# Nanobody swaps against a hemerythrin-like domain

The target is a hemerythrin-like domain-containing protein from unclassified Betaproteobacteria.

Target sequence: MPKTKPTTPSAIELLKQDHDYLKQAYRRFEKMDRQDRPALRALVGDVCRVLETHVKLEEELFYPAVRKVLGDEDLMHEAEIAHDFAKILVGRLKRMKVTDSAYVATFTVLCEYVMQHIKDEESEIFDKAKRRKLDLQALGRKLIARKIDLEEAK

Starting nanobody, numbered sequentially rather than by an antibody scheme: QVQLVESGGGLVQAGGSLRLSCAASRRIDDFWVMAWFRQAPGKEREFVAKIYTDVGRTTYGDSVKGRFTISRDKGKNTVYLQMDSLKPEDTAVYYCAAGSDYIGFNRAESFDYWGQGTQVTVSS

Structure prediction before any mutation:
């Protein structure tokens, strides 16, 4: 069945698409032949690219807007600190060769950390943001524009 | 049911221009992205251009950037590909695609709906 929803995603709908991709990528990783180095390198590269873009969109546009309406500095700081851990592991993976003995372990820890962060973010930030006076459609348009700019810079 | 029908293909001399059209059987705003891909004999489908149908932003494959322009007319449920400064290597079957490729990998498997294609042949 084709989608019946309008093509203009809200900020939360757009960010959840990234979350759904990351969840599915981790499931693919769990099932793949990890000795298939080209496939592993491609999957890790795709995940790191999605994470880097996703984090930039959230920190530059989404979190500042949500911070204004939630007024919960501890929650926003926790989210930003969680991003710092993910950035560290992404940075490590980008410096490693797929043949490094810790490559699979490093990616596994990144994925597990990202899955927990997604769960917390959807339950604590996204749900609360939906209940506030925040124009998620207008914010979604800003996120789209920035995402396209980042795609072109790569 | 979604139908995408391409038209405007043909034979053109190098340096010439063509405009392709893709008529959709429903509102193009029902899709996140509409795109053009092309496939030369013996090669995989190659991303050419896409348009985020609601916001109107566009991106292009490296080999066509600066020469091709994707656009849309929401009122006609149609997406266009204006192809200028055509080269023999642009010879291919051009396909219209539609889907919800929010991640932006620009890969054929990310698109749900496809047209049947229109042949473009660029002679020397």
């Amino acid at each position: 069945m084709p989608k019946t929803k309008p093509t203009t995603p809200s900020a939360i709908e757009l960010l959840k698409q990234d979350h759904d991709y990351l969840k599915q990528a981790y499931r693919r990783f769990e099932k793949m032949d990890r000795q298939d180095r080209p496939a592993l390198r491609a999957l890790v590269g795709d995940v790191c690219r999605v994470l880097e873009t996703h984090v930039k969109l959230e920190e530059e546009l989404f979190y500042p807007a949500v911070r204004k309406v939630l007024g919960d500095e501890d929650l926003m700081h926790e989210a930003e600190i969680a991003h710092d851990f993910a950035k560290i592991l992404v940075g490590r993976l980008k410096r490693m060769k797929v043949t490094d003995s810790a490559y699979v372990a490093t990616f596994t820890v990144l994925c597990e950390y990202v899955m927990q962060h997604i769960k917390d973010e959807e339950s604590e930030i996204f749900d609360k943001a939906k209940r506030r006076k925040l124009d998620l459609q207008a914010l979604g348009r800003k996120l789209i524009a920035r995402k396209i700019d980042l795609e072109e810079a790569k | 049911q979604v139908q995408l029908v391409e038209s405007g293909g043909g034979l053109v001399q190098a340096g010439g221009s063509l405009r392709l059209s893709c008529a959709a059987s429903r509102r193009i705003d029902d899709f996140w992205v509409m795109a053009w891909f092309r496939q030369a004999p013996g090669k995989e489908r190659e991303f050419v251009a896409k348009i985020y149908t609601d916001v109107g932003r566009t991106t292009y494959g490296d080999s066509v950037k600066g020469r091709f322009t994707i656009s849309r007319d929401k009122g006609k449920n149609t997406v266009y590909l204006q192809m200028d400064s055509l080269k023999p290597e642009d010879t291919a079957v051009y396909y219209c695609a539609a889907g919800s490729d929010y991640i932006g990998f620009n890969r054929a498997e990310s698109f749900d709906y496809w047209g049947q294609g229109t042949q473009v042949t660029v002679s020397s």

Every structure and outcome here is computed, with no binding measurement behind it.

## Trial 1: p.Phe105Glu

The CDR3 swap p.Phe105Glu is strongly disfavored by the calculation, so the starting design remains the reference. The binder's Phe105 lies against target Tyr21, Asp46, Arg49 and Val50, whereas the variant cannot be placed reliably. Glutamate probably fails to replace the ring's nonpolar surface, and its charge may repel Asp46 despite the nearby arginine.

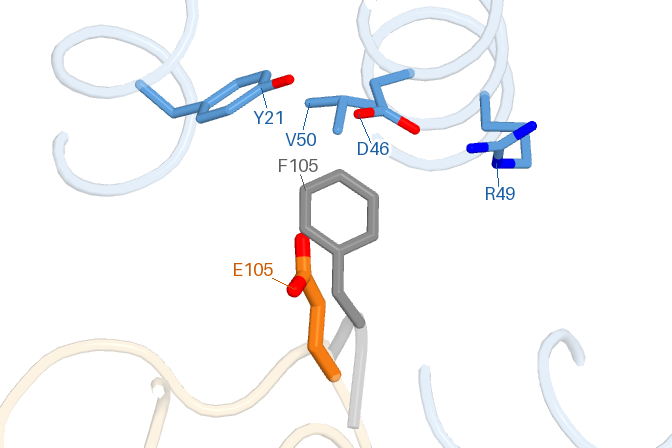
The p.Phe105Glu site, with the old side chain gray, the new one orange, and target Tyr21, Asp46, Arg49 and Val50 blue. Throughout, dashed lines are the polar contacts of just the one model drawn; the text counts only contacts that most of the models share.

## Trial 2: p.Lys50Gln

In CDR2, p.Lys50Gln is predicted to be harmful and is dropped. The binder's Lys50 forms a salt bridge with target Glu151; with glutamine, the pose becomes uncertain. An amide can donate hydrogen bonds but is neutral, which suggests that the positive charge matters here.

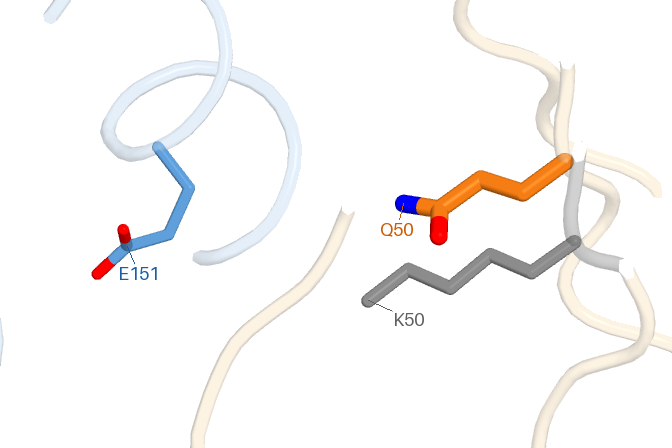
The p.Lys50Gln site with target Glu151.

## Trial 3: p.Val55Lys

Another CDR2 swap, p.Val55Lys, brings a large predicted loss and is discarded. The binder's Val55 has no persistent contact and the variant has no dependable pose, so contacts do not explain the result. In the reference pose, lysine would sit near target Arg141 and Lys142, making charge repulsion one possibility.

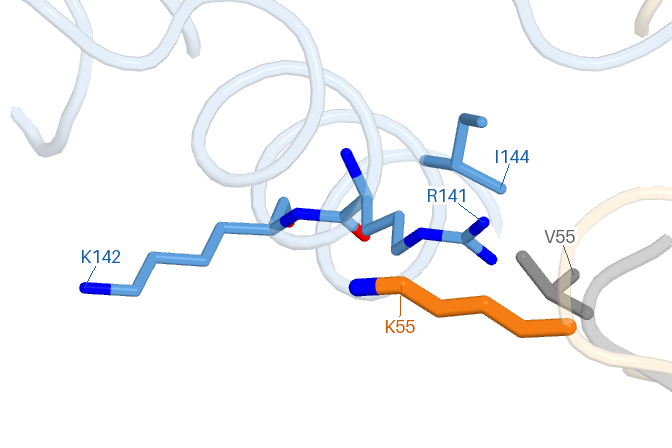
The p.Val55Lys variant laid onto the reference pose, near target Arg141, Lys142 and Ile144.

## Trial 4: p.Tyr102Asn + p.Ile103Tyr + p.Arg107Tyr

The predicted effect of p.Tyr102Asn + p.Ile103Tyr + p.Arg107Tyr is strongly negative, and none of these CDR3 swaps is kept. In the reference, binder Tyr102 rests against target Pro9 and Gln17 and hydrogen-bonds through its backbone to Lys147. Binder Ile103 meets target Tyr21, and binder Arg107 pairs with target Asp46. The variant has no reliable placement. It removes a ring, enlarges its neighbor and deletes a charge all at once, so the blame cannot be assigned.

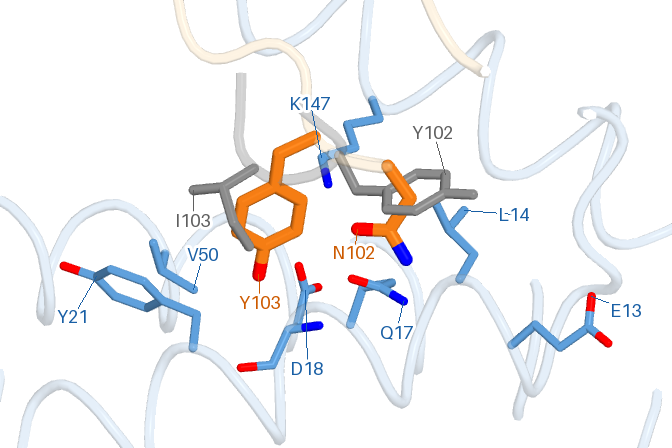
The p.Tyr102Asn and p.Ile103Tyr swaps laid onto the reference pose, among target residues including Gln17, Asp18, Tyr21 and Lys147.

## Trial 5: p.Ile103Ala

With p.Ile103Ala alone, the modelled interface deteriorates sharply, and the reference stands. The binder's Ile103 presses against target Tyr21, while the alanine variant finds no trustworthy pose. A methyl group probably offers too little nonpolar surface to cover that ring.

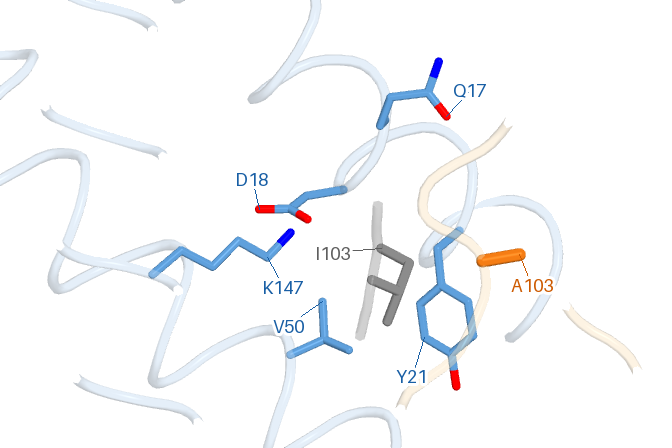
The p.Ile103Ala variant laid onto the reference pose, near target Gln17, Asp18, Tyr21, Val50 and Lys147.

## Trial 6: p.Tyr102Trp

The CDR3 swap p.Tyr102Trp is favored by the calculation and becomes the reference. Where tyrosine met target Pro9 and Gln17, the binder's Trp102 nestles among Leu14, Gln17, Asp18, Leu57, Leu143, Ile144 and Lys147. It hydrogen-bonds to Asp18 and the Leu14 backbone, and retains its own backbone bond to Lys147. The indole, a broad nonpolar ring system with an NH donor, appears well suited to this partly polar pocket between helices.

The pose also shifts, which may contribute: binder Asp30 and Trp32 now reach target Lys5, and binder Tyr113 bonds to the backbone of target Lys3.

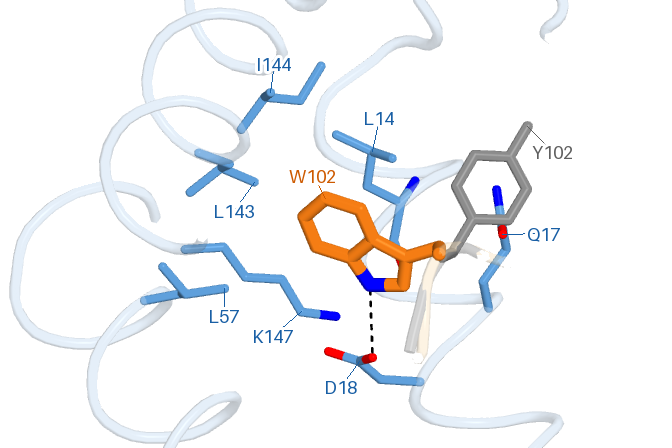
The p.Tyr102Trp site with target Leu14, Gln17, Asp18, Leu57, Leu143, Ile144 and Lys147.

## Trial 7: p.Asp29Ser + p.Asp101Ser + p.Ile103Val

Together, p.Asp29Ser + p.Asp101Ser + p.Ile103Val give a large predicted gain, and all are carried into the new reference. In the binder's CDR1, Asp29 only grazed target Lys5, whereas Ser29 bonds to it through the backbone. In CDR3, Asp101 had no stable partner, and Ser101 hydrogen-bonds to target Lys3. Binder Val103 keeps isoleucine's contacts with target Asp18 and Tyr21 but gives up Val50, while binder Trp102 loses target Leu57.

Removing negative charge near target Asp18 could help, and valine preserves a branched nonpolar surface, but no swap can be credited individually.

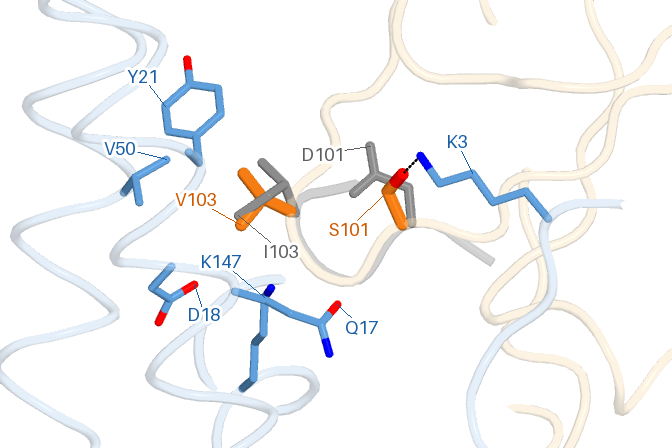
The p.Asp101Ser and p.Ile103Val sites, with target residues including Lys3, Asp18, Tyr21 and Val50.

## Trial 8: p.Ser100Gln

In CDR3, p.Ser100Gln is predicted to be harmless but no better, and is not adopted. The binder's Ser100 touches target Lys3 and Thr4 and bonds to the Lys3 backbone; glutamine has no lasting contact. CDR1 also loses some of its hold on target Thr4 and Lys5. Meanwhile, binder Trp32 reaches target Ile148, and binder Ser101 and Trp102 bond to target Gln17. Contacts with the N-terminal tail thus seem exchangeable for contacts with the helices.

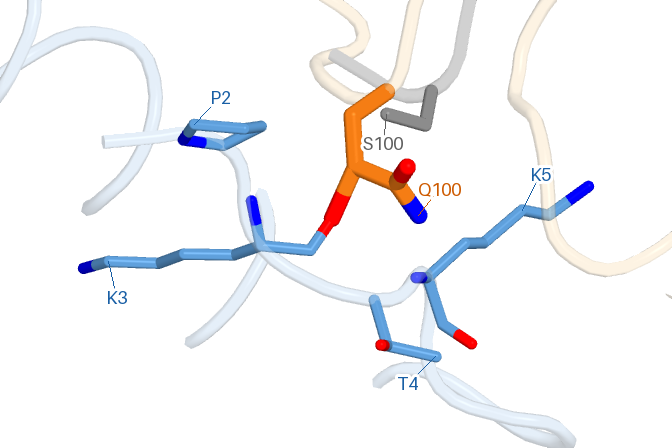
The p.Ser100Gln site with target Pro2, Lys3, Thr4 and Lys5.

## Trial 9: p.Tyr52His

The modelled interface is about as good with p.Tyr52His as without it, so the reference keeps tyrosine. In the binder's CDR2, Tyr52 leans on target Ile148 and hydrogen-bonds to Glu151. Histidine keeps only the Ile148 contact, suggesting that the bond is dispensable while a ring remains.

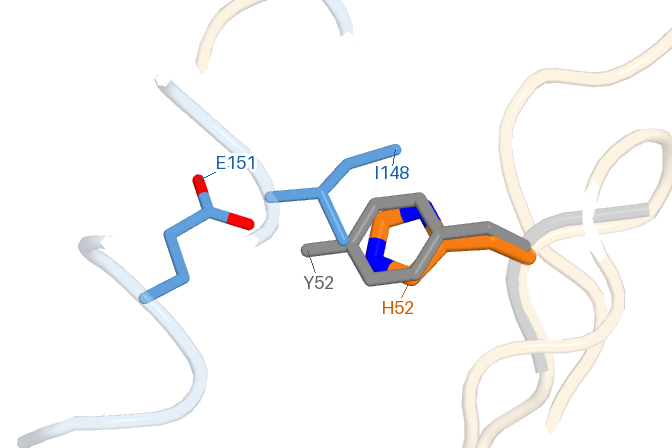
The p.Tyr52His site with target Ile148 and Glu151.

## Trial 10: p.Phe105Tyr

The calculation heavily disfavors p.Phe105Tyr, which is set aside. The binder's Phe105 sits against target Tyr21, Asp46 and Val50, but tyrosine makes no sustained contact. Binder Arg57 also loses target Glu152, and binder Ser100 loses its bond to target Lys3; extra packing by binder Trp102 does not compensate. The site may lack room for the added hydroxyl, or a partner to offset its burial.

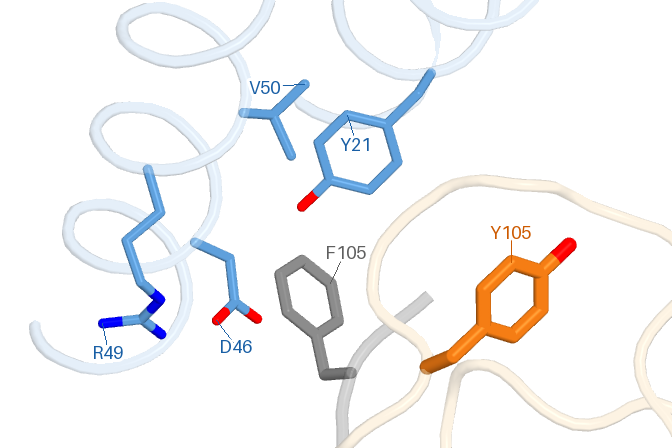
The p.Phe105Tyr site with target Tyr21, Asp46, Arg49 and Val50.

## Trial 11: p.Arg26Thr + p.Phe31Tyr + p.Thr58Asn

A large predicted loss follows p.Arg26Thr + p.Phe31Tyr + p.Thr58Asn, leaving the reference unchanged. In the binder's CDR1, Arg26 brushes target Pro2 and Thr4, and threonine loses even that. Binder position 31 skims the target's tail with either ring, and CDR2 position 58 stays marginally in touch with target Glu152. These small differences do not explain the outcome, and no swap is tested alone.

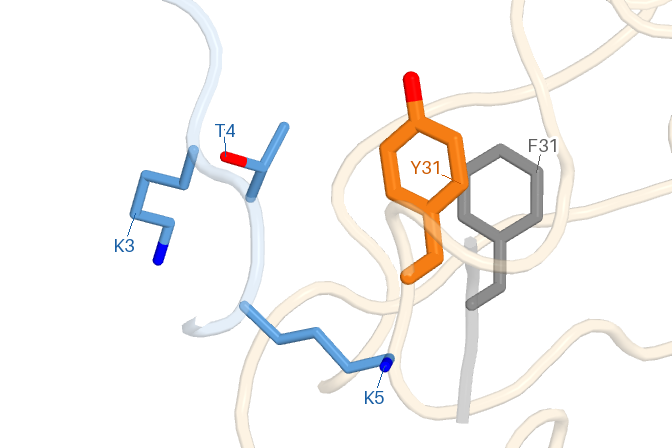
The p.Phe31Tyr site with target Lys3, Thr4 and Lys5.

## Trial 12: p.Trp32Tyr

The CDR1 swap p.Trp32Tyr is predicted to be helpful and is carried forward as the reference. The binder's Trp32 touched target Lys5, Pro9, Leu14 and Ile144; Tyr32 retains only Ile144. Binder Ser29 and Asp30 lose contacts with the target's tail, while binder Ser101 and Trp102 gain hydrogen bonds to target Gln17, and Trp102 settles against Asp18. The smaller ring may let CDR3 seat better, although similar Gln17 bonds brought no net gain in trial 8.

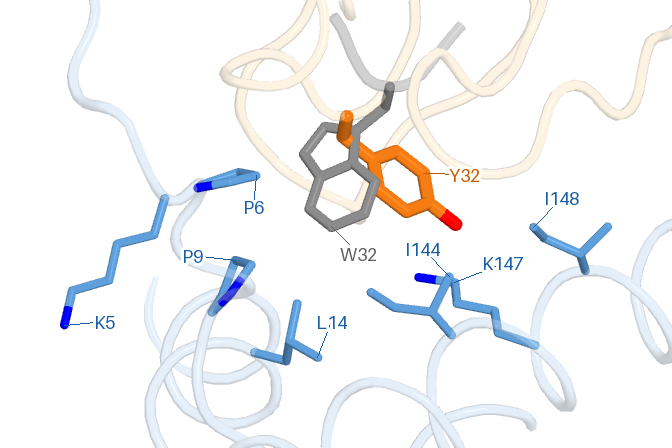
The p.Trp32Tyr site, with target residues including Lys5, Pro9, Leu14 and Ile144.

## Trial 13: p.Arg57Lys

The predicted effect of p.Arg57Lys in CDR2 is roughly neutral, and arginine stays. The binder's Arg57 lies along target Ile148 and forms salt bridges with Asp149 and Glu152. Lysine touches Ile148 and Glu152 without those bridges. However, binder Lys50 now pairs with Glu152, and binder Tyr52 moves its hydrogen bond there from Glu151. This acidic patch appears to accept more than one arrangement of partners.

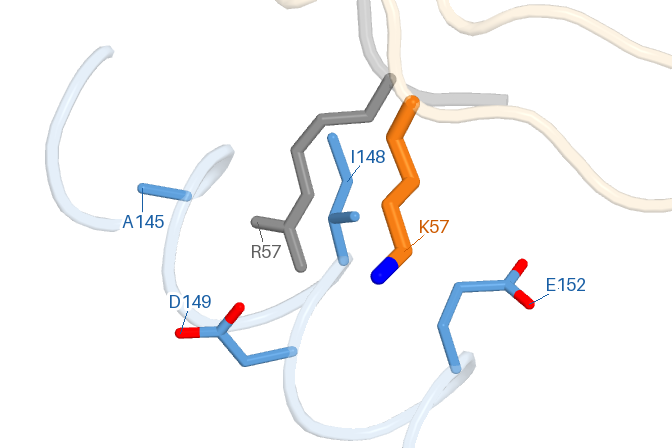
The p.Arg57Lys site with target Ala145, Ile148, Asp149 and Glu152.

## Trial 14: p.Trp102His

With p.Trp102His, the modelled interface deteriorates severely, so tryptophan is retained. The binder's Trp102 fills the pocket lined by target Leu14, Leu57, Leu143 and Ile144 and bonds to its polar edge. Histidine merely grazes target Gln17 and Asp18. Binder Ser101 and Val103 lose contacts with Gln17 too, and new bonds to target Glu151 and Glu152 do not make up the difference. Imidazole is probably too small and polar to replace the indole.

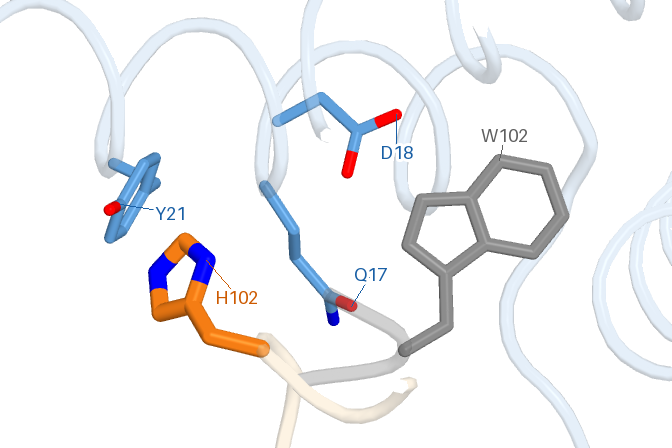
The p.Trp102His site, with the old binder laid onto the new pose, near target Gln17, Asp18 and Tyr21.

## Trial 15: p.Tyr32Val

The predicted effect of p.Tyr32Val is strongly negative, and the swap is dropped. The binder's Tyr32 rests on target Ile144, whereas valine makes only glancing contact with Pro9 and Gln17. Binder Tyr52 loses its bond to target Glu151, though binder Asp54 picks up target Thr7 and Thr8. With tyrosine ahead of both tryptophan and valine, this position seems to need a moderate-sized ring that still reaches Ile144.

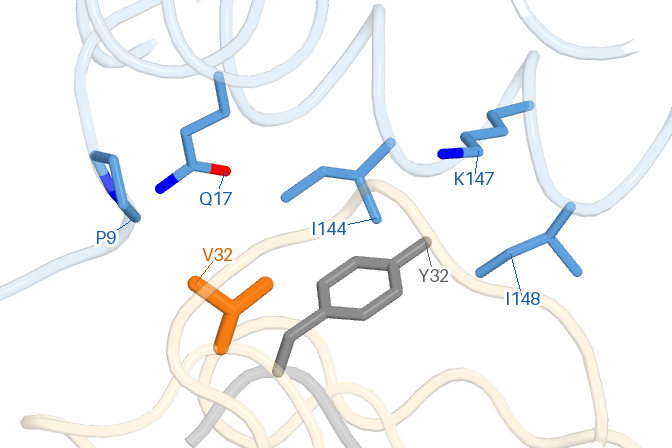
The p.Tyr32Val site with target Pro9, Gln17, Ile144, Lys147 and Ile148.

## Trial 16: p.Tyr52Asn

The calculation disfavors p.Tyr52Asn, and the reference holds. The binder's Asn52 still touches target Ile148 but lacks tyrosine's hydrogen bond to Glu151. Histidine lost the same bond at no evident cost on an earlier reference, so the likelier cause is that a small amide covers Ile148 less well than a ring.

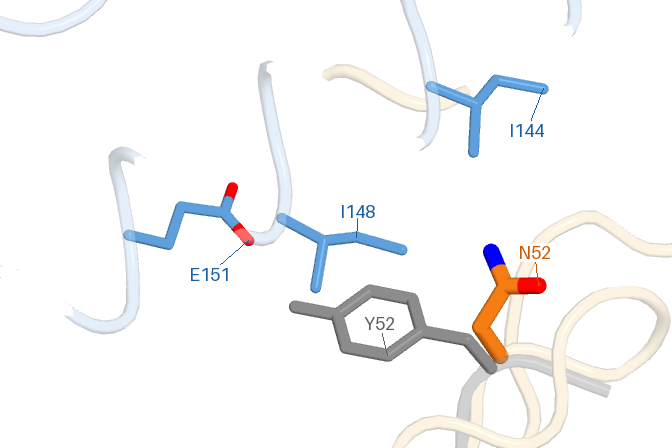
The p.Tyr52Asn site with target Ile144, Ile148 and Glu151.

## Trial 17: p.Ser101Gly + p.Phe105Tyr + p.Arg107Lys

The CDR3 combination p.Ser101Gly + p.Phe105Tyr + p.Arg107Lys is predicted to be very harmful and is not kept. Binder Gly101 lacks serine's hydrogen bond to target Gln17. Binder Tyr105 loses phenylalanine's contacts with target Tyr21, Asp46 and Arg49. Binder Lys107 has no steady partner, whereas arginine bridged to Asp46 despite the like charge of Arg49 nearby. Since p.Phe105Tyr alone gave a large predicted loss, it may be sufficient here; the other swaps remain unresolved.

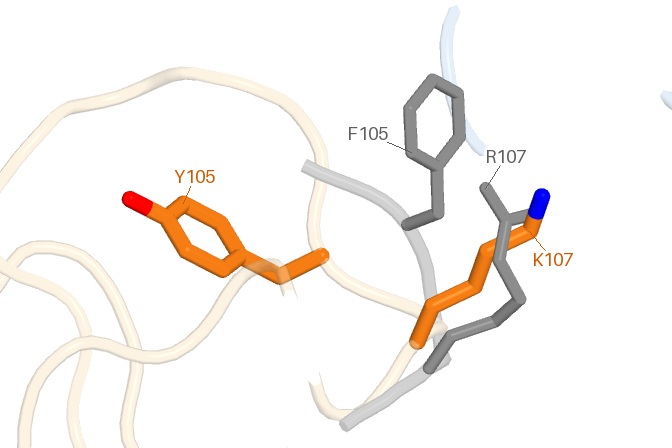
The p.Phe105Tyr and p.Arg107Lys sites, with the old binder laid onto the new pose and no target residue close enough to draw.

## Trial 18: p.Phe105Ile

The swap p.Phe105Ile produces a large predicted loss and is discarded. Like phenylalanine, the binder's Ile105 meets target Tyr21 and Asp46, but it touches Val50 instead of Arg49. Binder Tyr32 loses target Ile144, while binder Ser29 and Asp30 return to the target's tail. Nonpolar character alone seems insufficient: given the glutamate and tyrosine results, the site probably needs a flat, unsubstituted ring.

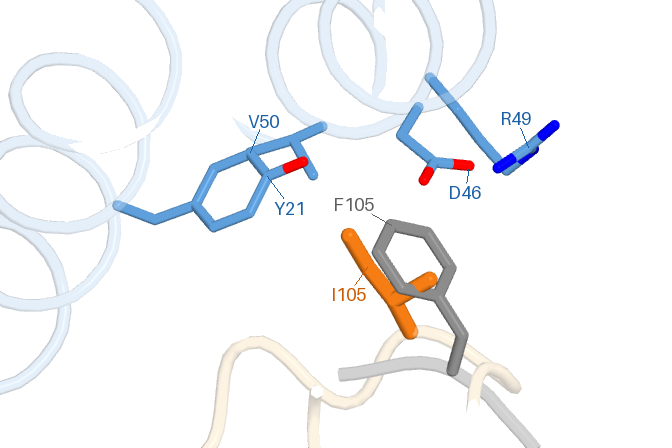
The p.Phe105Ile site with target Tyr21, Asp46, Arg49 and Val50.

## The resulting design

The best design overall comes from trial 12 and carries p.Asp29Ser + p.Trp32Tyr + p.Asp101Ser + p.Tyr102Trp + p.Ile103Val. The calculation favors it strongly over the start and models its interface with confidence.

Final sequence: QVQLVESGGGLVQAGGSLRLSCAASRRISDFYVMAWFRQAPGKEREFVAKIYTDVGRTTYGDSVKGRFTISRDKGKNTVYLQMDSLKPEDTAVYYCAAGSSWVGFNRAESFDYWGQGTQVTVSS

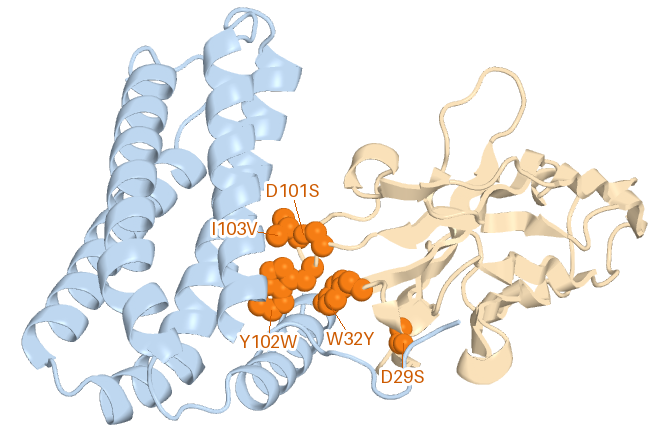
The final complex, with the target pale blue, the binder pale orange and side chains that differ from the start as orange spheres.

## What this target wants from a binder

The predictions favor an interface centered on CDR3. Binder position 102 does best with tryptophan, filling the pocket at target Leu14, Leu57, Leu143 and Ile144 and bonding to its rim. Position 105 needs phenylalanine beside target Tyr21, Asp46 and Arg49. Position 103 suits a branched nonpolar residue against Tyr21. Ser101 bonds to target Gln17 and Arg107 pairs with Asp46, though neither is tested in isolation.

Around that center, the predictions favor binder Tyr32 against target Ile144 and a ring at position 52 against Ile148. Arginine or lysine at 57 suits the acidic patch of target Asp149, Glu151 and Glu152. Binder Lys50 is worth keeping, although its salt bridge is not a steady feature of the final model. Contacts with the target's N-terminal tail appear expendable.

The calculation argues against shrinking binder positions 32, 52, 102 and 103 to valine, asparagine, histidine and alanine, respectively. It also disfavors glutamine at 50, lysine at 55 and every replacement tried for Phe105.